Engineer: The target is the bacterial large ribosomal subunit protein uL29: MKIMELRELTNDELRQKYEDSREELFNLRFQKAMNRLENPLRIKDVRRDIARIKTLITERKKSESSA

The starting antibody Fv, with its heavy chain (HC) and light chain (LC) each numbered sequentially, is: VH: QVQLVQSGAEVKKPGSSVKVSCKASGYTGRTLVISWVRQAPGQGLEYLGIINFQLDLPNYNEKFKGRVTITADKSTSTAYMELSSLRSEDTAVYYCARMGRSEDAHMGPMAVWGQGTMVTVSS VL: DVVMTQSPLSLPVTLGQPASISCRSSQSLVDDEGNTDLYWFQQRPGQSPRRLIYKASNRDSGVPDRFSGSGSGTDFTLKISRVEAEDVGVYYCMQGVQLPYTFGQGTKLEIK

Predicted starting complex, target first:
């Protein structure tokens, strides 16, 4: 998911997306351990999304504190 | 704080089946993965299988192929392990153990263990 | 299946002395994300196993700092810097890199 699409989310939506992405990553790793992962590149994409969401959450916290 | 509470001890005859339960008491996360391990008296640890609750996806150690069935009830956060065609060498303590959650430092298998269930198979 | 081999299988130790337990795997325990999927468990007499070390070298919460794990690839060590009476029990290594998970045979630690 592109950073621009993530920036359009509310704080609550962003937090929910973060938790959903962490859950997806957990399940992908489990499927991989069982040799049942159909798209191994999906792990990399989800890890990238998690990192982007985390960065954006930190940015918004800084803006709220400055205000 | 997640605790694993197992069902009580069982005495069984050869050829019968046993079903052991494992409840993840106080579990609030969205991912729950339970492994089953046994230990015969005076022996080491032996992996039986694993289940991912959300995916409803089990895996079994091939050594026990056809005799072990592992299921999960998401509504009660309870896993079940059933071992059929029991033999005297199946006498063991049966443990469940939870995989660590991805958001904490306890990631990886068997982070938290149940109290164990003694299953005795005798004629 | 990955074979896990522990040595020694019996380890008598004097209180206050160091102890060292070796674990070898028949193949690399490094996964494709760079984690080393090696775990150490302690089982005190009459108790359930307790995880001590995850991913080769990380202590679980509440584990005393006298316990340390090290190693990489196929060769691993659990060290106890100063053995205490409460450390009596059986120690197991386990690989988590592939299913089925497999354990070492166990090392029984006893006080001389």
């Amino acid at each position: 998911m592109k950073i621009m699409e993530l920036r359009e989310l509310t704080n609550d939506e962003l937090r929910q997306k973060y938790e959903d992405s962490r859950e997806e990553l957990f399940n992908l790793r489990f499927q991989k351990a069982m040799n049942r992962l159909e798209n191994p590149l999906r792990i990399k994409d989800v890890r990238r999304d998690i990192a982007r969401i985390k960065t954006l959450i930190t940015e918004r916290k800084k803006s709220e504190s400055s205000a | 704080q997640v605790q694993l509470v197992q069902s009580g001890a069982e005495v069984k005859k050869p050829g019968s089946s046993v079903k052991v339960s494992c409840k993840a008491s106080g579990y609030t996360g969205r991912t729950l993965v339970i492994s089953w391990v046994r230990q015969a008296p005076g022996q080491g640890l032996e992996y039986l299988g694993i289940i991912n609750f959300q995916l409803d996806l089990p895996n079994y150690n091939e050594k026990f192929k056809g005799r072990v069935t592992i299921t999960a009830d998401k509504s009660t956060s309870t896993a079940y392990m059933e071992l059929s065609s029991l033999r005297s060498e199946d006498t063991a303590v049966y443990y469940c153990a939870r995989m660590g959650r991805s958001e904490d430092a306890h990631m990886g298998p068997m982070a938290v263990w149940g109290q164990g269930t003694m299953v005795t198979v005798s004629s | 299946d990955v074979v896990m081999t522990q040595s020694p299988l019996s380890l008598p130790v004097t209180l206050g002395q160091p102890a060292s337990i070796s674990c070898r795997s028949s193949q690399s325990l490094v996964d494709d994300e760079g984690n080393t999927d090696l775990y150490w468990f302690q089982q005190r007499p009459g108790q359930s196993p307790r995880r001590l070390i995850y991913k080769a070298s990380n202590r679980d919460s509440g584990v005393p700092d006298r316990f340390s794990g090290s190693g990489s690839g196929t060769d691993f060590t659990l060290k106890i810097s100063r053995v205490e009476a409460e450390d009596v029990g059986v120690y197991y290594c386990m690989q988590g890199v592939q299913l089925p998970y497999t354990f070492g045979q166990g090392t029984k630690l006893e006080i001389k």

Analyst: All structures and binding outcomes here are computational predictions, not measurements.

Engineer: The first step is HC Q54E with LC E33D. What happens?

Analyst: Predicted binding is about the same, so the starting design remains the parent sequence. In CDR-H2, Q54 hydrogen-bonds to target E23 and N27, whereas glutamate only grazes N27. The shorter LC D33, in CDR-L1, keeps the salt bridge to target R29 and adds one to R47. HC T31 and R101 also form new bonds to target E23, so gains may offset losses.

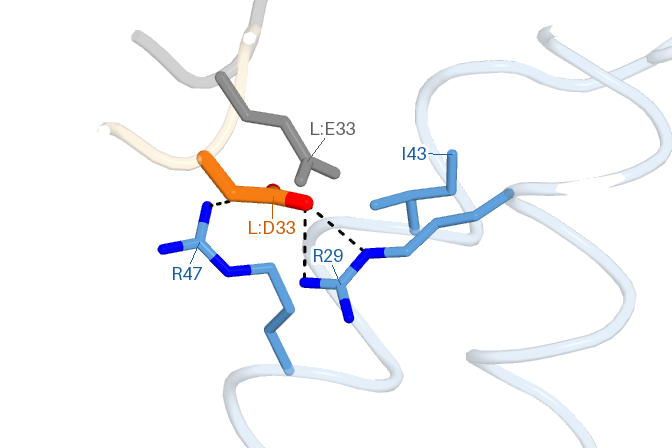
LC E33D is shown near target R29, I43 and R47, with the old side chain gray, the new one orange and target residues blue. Throughout, dashed lines are the polar contacts of just the one model drawn; the text goes by what most predictions agree on, which may be fewer bonds.

Engineer: What about HC R30Q/Q54N?

Analyst: It performs comparably in silico and is not kept. Glutamine at CDR-H1 position 30 gives up the salt bridges to target D20 and E23, and the shorter N54 loses its predecessor's hydrogen bonds. HC T31 and R101 again pick up target E23, which may compensate.

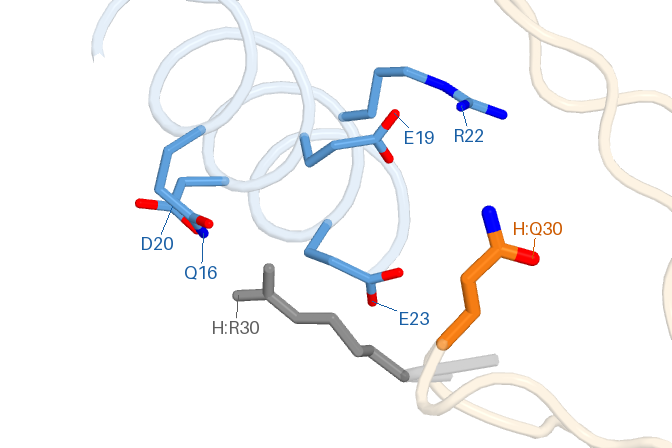
HC R30Q is shown with target D20, R22 and E23.

Engineer: How does HC P58T fare?

Analyst: Predicted binding is stronger, and this becomes the parent sequence. Both proline and threonine at this CDR-H2 position merely brush target M34, so direct contact doesn't explain the gain. Elsewhere, HC R101 now rests against target F26, and LC E33 pairs with target K32. Replacing a rigid proline may let the binder settle differently.

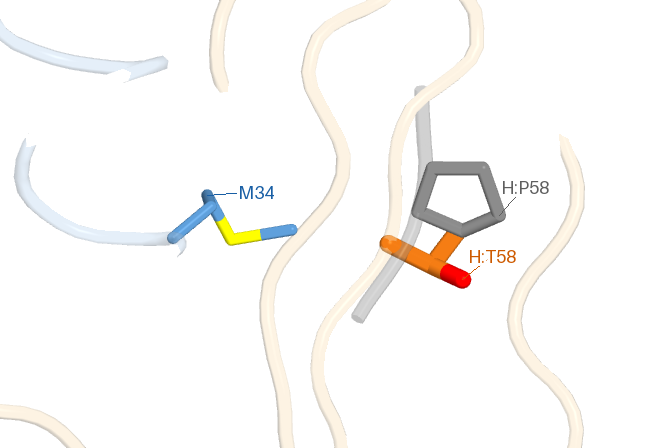
HC P58T is shown beside target M34.

Engineer: Next is HC V33I/A105G with LC D32E.

Analyst: That underperforms badly in silico and is dropped. In the parent sequence, V33 of CDR-H1 sits against target F26 and F30, LC D32 forms a salt bridge with target K32, and A105 of CDR-H3 has no lasting contact. The variant can't be placed reliably on the target, so contacts can't identify the cause.

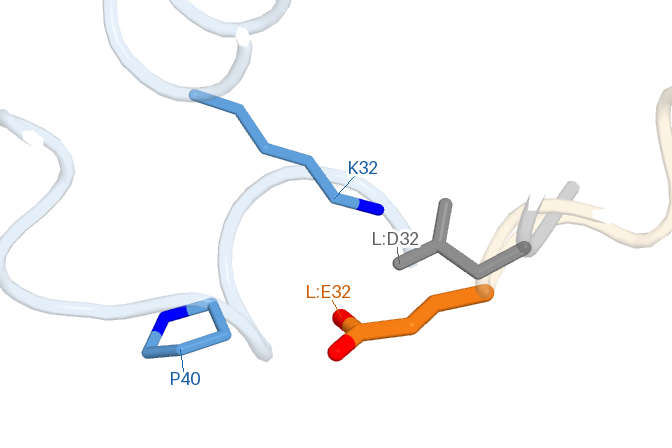
LC D32E is shown with target K32 and P40.

Engineer: And HC G29S/R101N?

Analyst: The pair is computed to be favorable and is carried forward. Position 29 in CDR-H1 makes no consistent contact before or after, while N101 in CDR-H3 lies against target F26, as arginine did. The contacts don't explain the improvement, and neither change can be credited alone.

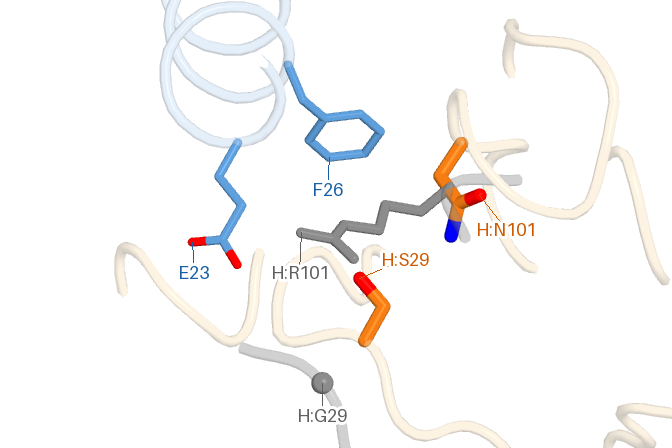
HC G29S/R101N is shown with target E23 and F26.

Engineer: What does HC R30W/L55W with LC D31P do?

Analyst: Predicted binding is much weaker, so the parent sequence stays. Beforehand, HC R30 forms a salt bridge with target E23, HC L55 fits against target N27 and Q31, and LC D31 has no stable contact. Afterward, no reliable binding arrangement emerges. The tryptophans may be too bulky, or proline may distort CDR-L1.

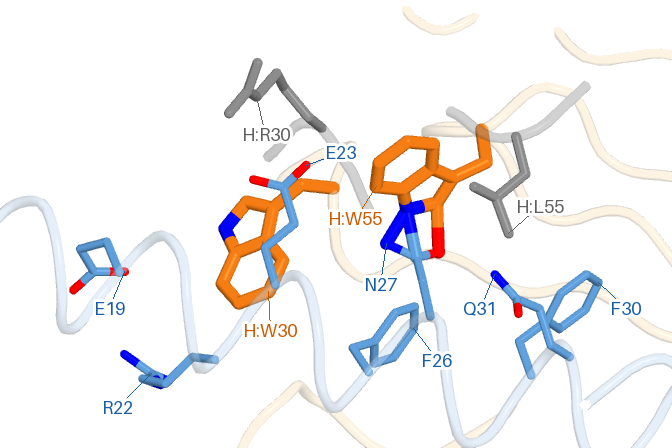
HC R30W/L55W is shown near target E23, F26, N27 and Q31.

Engineer: How about HC S102W with LC D32E?

Analyst: This step is computed to be neutral and isn't adopted. Tryptophan in CDR-H3 leans on target R22, which serine scarcely reaches, but LC E32 loses the salt bridge and packing that aspartate has with target K32. The effects may cancel. It also suggests that LC D32E alone doesn't account for the fourth step's loss.

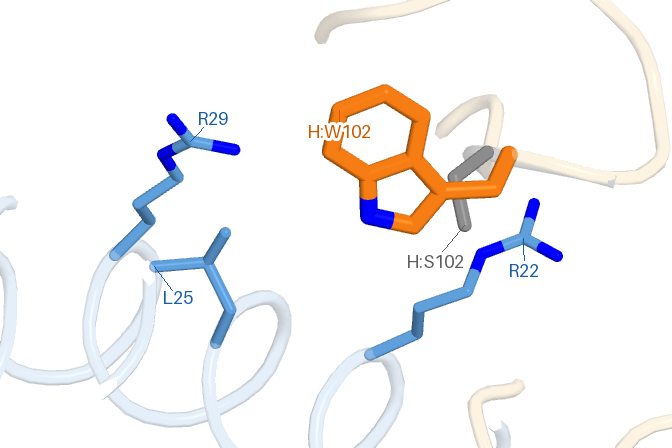
HC S102W is shown with target R22, L25 and R29.

Engineer: What comes of HC V33I/M107Q?

Analyst: It is computed to be strongly unfavorable and is discarded. I33 still contacts target F26 and F30, and Q107 in CDR-H3 gains a hydrogen bond to target R29 where methionine had no regular partner, so the contacts offer no clear cause. V33I now features in two large losses, hinting that its extra carbon fits poorly against those rings, though neither step isolates it.

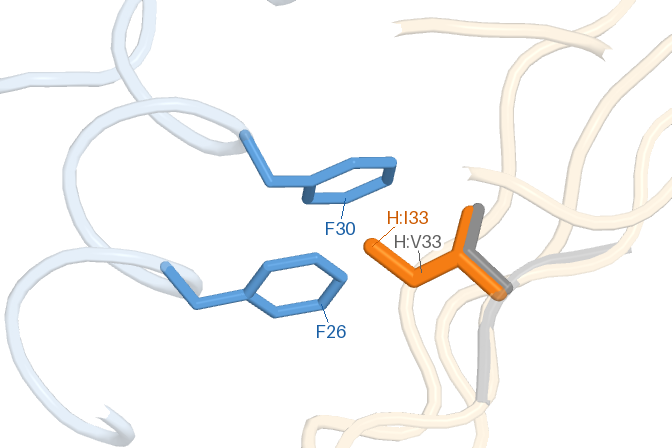
HC V33I is shown beside target F26 and F30.

Engineer: And HC A105G/M107L/G108N, all in CDR-H3?

Analyst: It outperforms the parent sequence in silico and replaces it. None of the old residues holds a contact. Now the G105 backbone hydrogen-bonds to target R29, and L107 nestles against target F26, R29 and F30, while N108 remains unengaged. Leucine plausibly suits a patch made of aromatic rings and arginine's hydrocarbon stem. Elsewhere, HC N101 gains a backbone hydrogen bond to target R22 and the packing around target M34 shifts, so the credit belongs to the set.

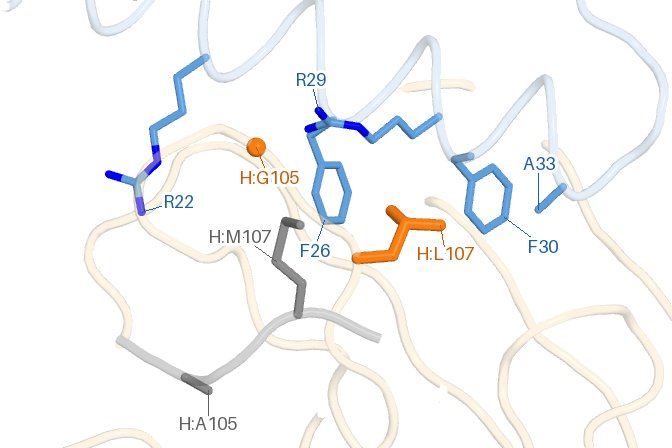
HC A105G/M107L is shown with target F26, R29 and F30.

Engineer: What happens with HC M99F/L107W and LC L99V?

Analyst: Predicted binding is weaker, and the changes are left behind. HC W107 extends leucine's contacts to target A33, and LC V99 in CDR-L3 moves closer to target M34. However, HC F99 in CDR-H3 loses methionine's contact with target F26. HC N101 loses F26 too, along with its hydrogen bond to target R22, and HC E103 loses a salt bridge to target K54. The larger rings may displace the loop.

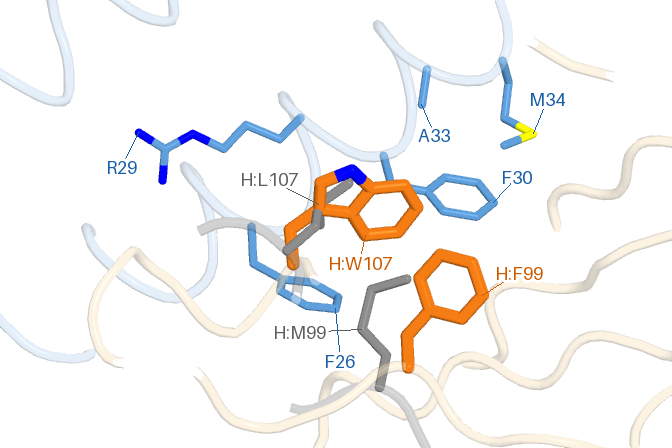
HC M99F/L107W is shown with target F26, R29, F30 and A33.

Engineer: What about HC N101G alone?

Analyst: Predicted binding is essentially unchanged, and asparagine stays. Glycine gives up the backbone hydrogen bond to target R22 and the packing against R22 and F26. Those contacts apparently add little overall, or extra flexibility makes up for them.

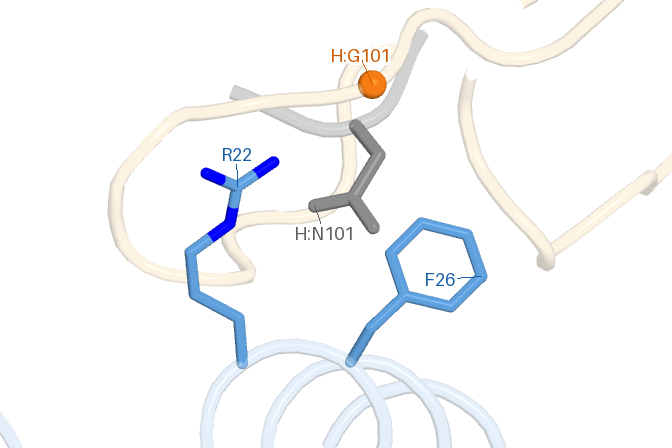
HC N101G is shown near target R22 and F26.

Engineer: The next step is HC V33Y/N52F.

Analyst: It underperforms by a wide margin in silico and is set aside. Y33 keeps valine's contacts with target F26 and F30 and adds a hydrogen bond to N27. But F52 in CDR-H2 loses asparagine's hydrogen bond to target N27 and its packing against F30, and HC Q54 loses its bond to N27 as well. Two large rings may crowd a site better suited to compact residues.

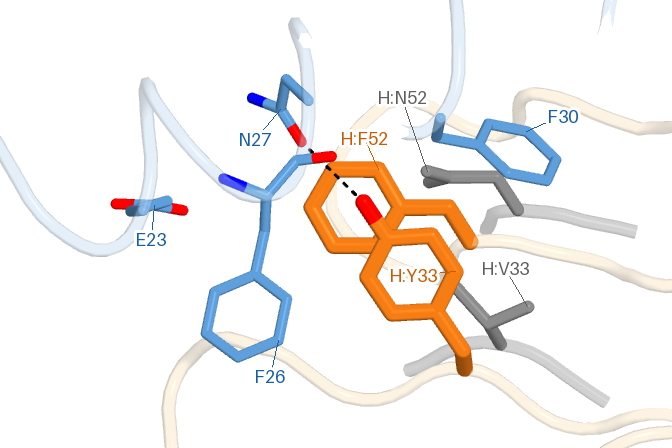
HC V33Y/N52F is shown with target E23, F26, N27 and F30.

Engineer: How does HC M99L/N101I compare?

Analyst: Predicted binding is stronger, making this the new parent sequence. The direct partners stay the same: HC L99 touches target F26, while I101 touches target R22 and F26 and keeps the backbone bond to R22. Elsewhere, backbone-to-backbone hydrogen bonds form from HC G105 to target F26 and from LC L99 to target A33, and HC L57 regains target M34. Together, the branched hydrophobic side chains may seat the loops better.

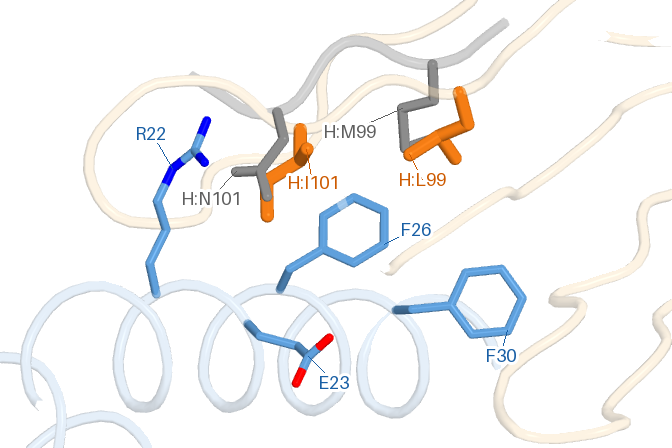
HC M99L/N101I is shown with target R22, E23, F26 and F30.

Engineer: And HC I101Y with LC E33D?

Analyst: That is computed to be unfavorable and isn't retained. LC D33 preserves the salt bridges to target R29 and R47. Y101 still lies against target R22 and F26 but loses the backbone bond. Although HC E103 and H106 gain hydrogen bonds, those from HC D104 to target Y18 and from HC G105 to target F26 disappear. Tyrosine may shift CDR-H3, though the LC change could contribute.

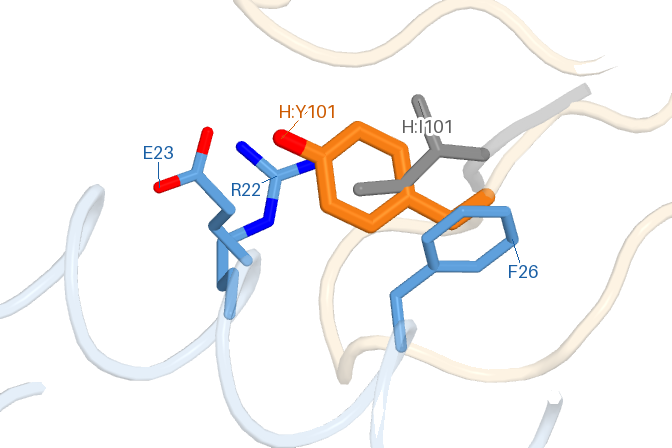
HC I101Y is shown near target R22, E23 and F26.

Engineer: What does HC L55I give?

Analyst: It is on a par with the parent sequence in silico, so leucine stays. Both isomers rest against target N27 and Q31, suggesting that this CDR-H2 position tolerates different branching at the same size.

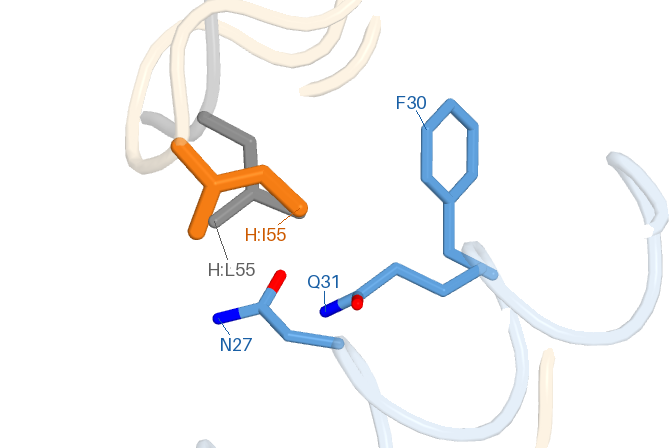
HC L55I is shown with target N27, F30 and Q31.

Engineer: Which design is best overall?

Analyst: The one carrying HC G29S/P58T/M99L/R101I/A105G/M107L/G108N relative to the start, with the LC unchanged. Its predicted binding is far stronger than the starting design's, and its interface is modelled with confidence: VH: QVQLVQSGAEVKKPGSSVKVSCKASGYTSRTLVISWVRQAPGQGLEYLGIINFQLDLTNYNEKFKGRVTITADKSTSTAYMELSSLRSEDTAVYYCARLGISEDGHLNPMAVWGQGTMVTVSS VL: DVVMTQSPLSLPVTLGQPASISCRSSQSLVDDEGNTDLYWFQQRPGQSPRRLIYKASNRDSGVPDRFSGSGSGTDFTLKISRVEAEDVGVYYCMQGVQLPYTFGQGTKLEIK

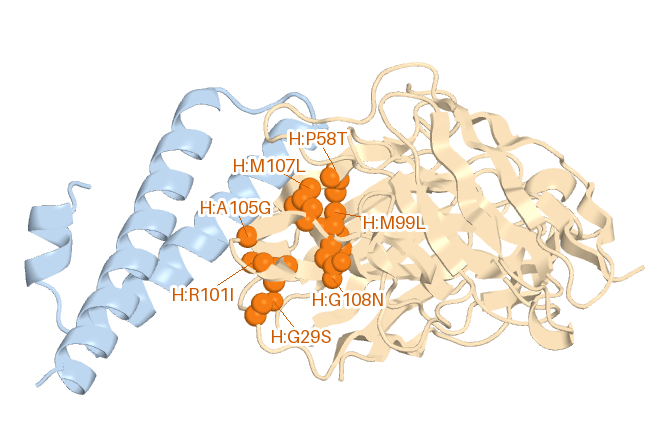
The whole final complex is shown with the target pale blue, the binder pale orange and side chains that differ from the start as orange spheres.

Engineer: So what does this target want from a binder?

Analyst: The predictions favor moderately sized aliphatic side chains around target F26 and F30: HC V33, I50, L99, I101 and L107, plus LC L99. Beside them, the amides of HC N52 and Q54 hydrogen-bond to target N27, and either leucine or isoleucine serves at HC 55. They also favor a CDR-H3, here with G105, whose backbone can bond to target R22, F26 and R29, and threonine over proline at HC 58.

Complementary charges line the modelled rim. HC R30 meets target D20 and E23, HC E103 and D104 meet target K54, and LC D32 and E33 meet target K32, R29 and R47, though some of these pairings appear replaceable.

The predictions argue against enlarging HC V33, replacing HC N52 with a ring, or loading the central patch with aromatics, with the caveat that each warning comes from combined changes. An added contact seems to help little if it costs the surrounding loops their fit.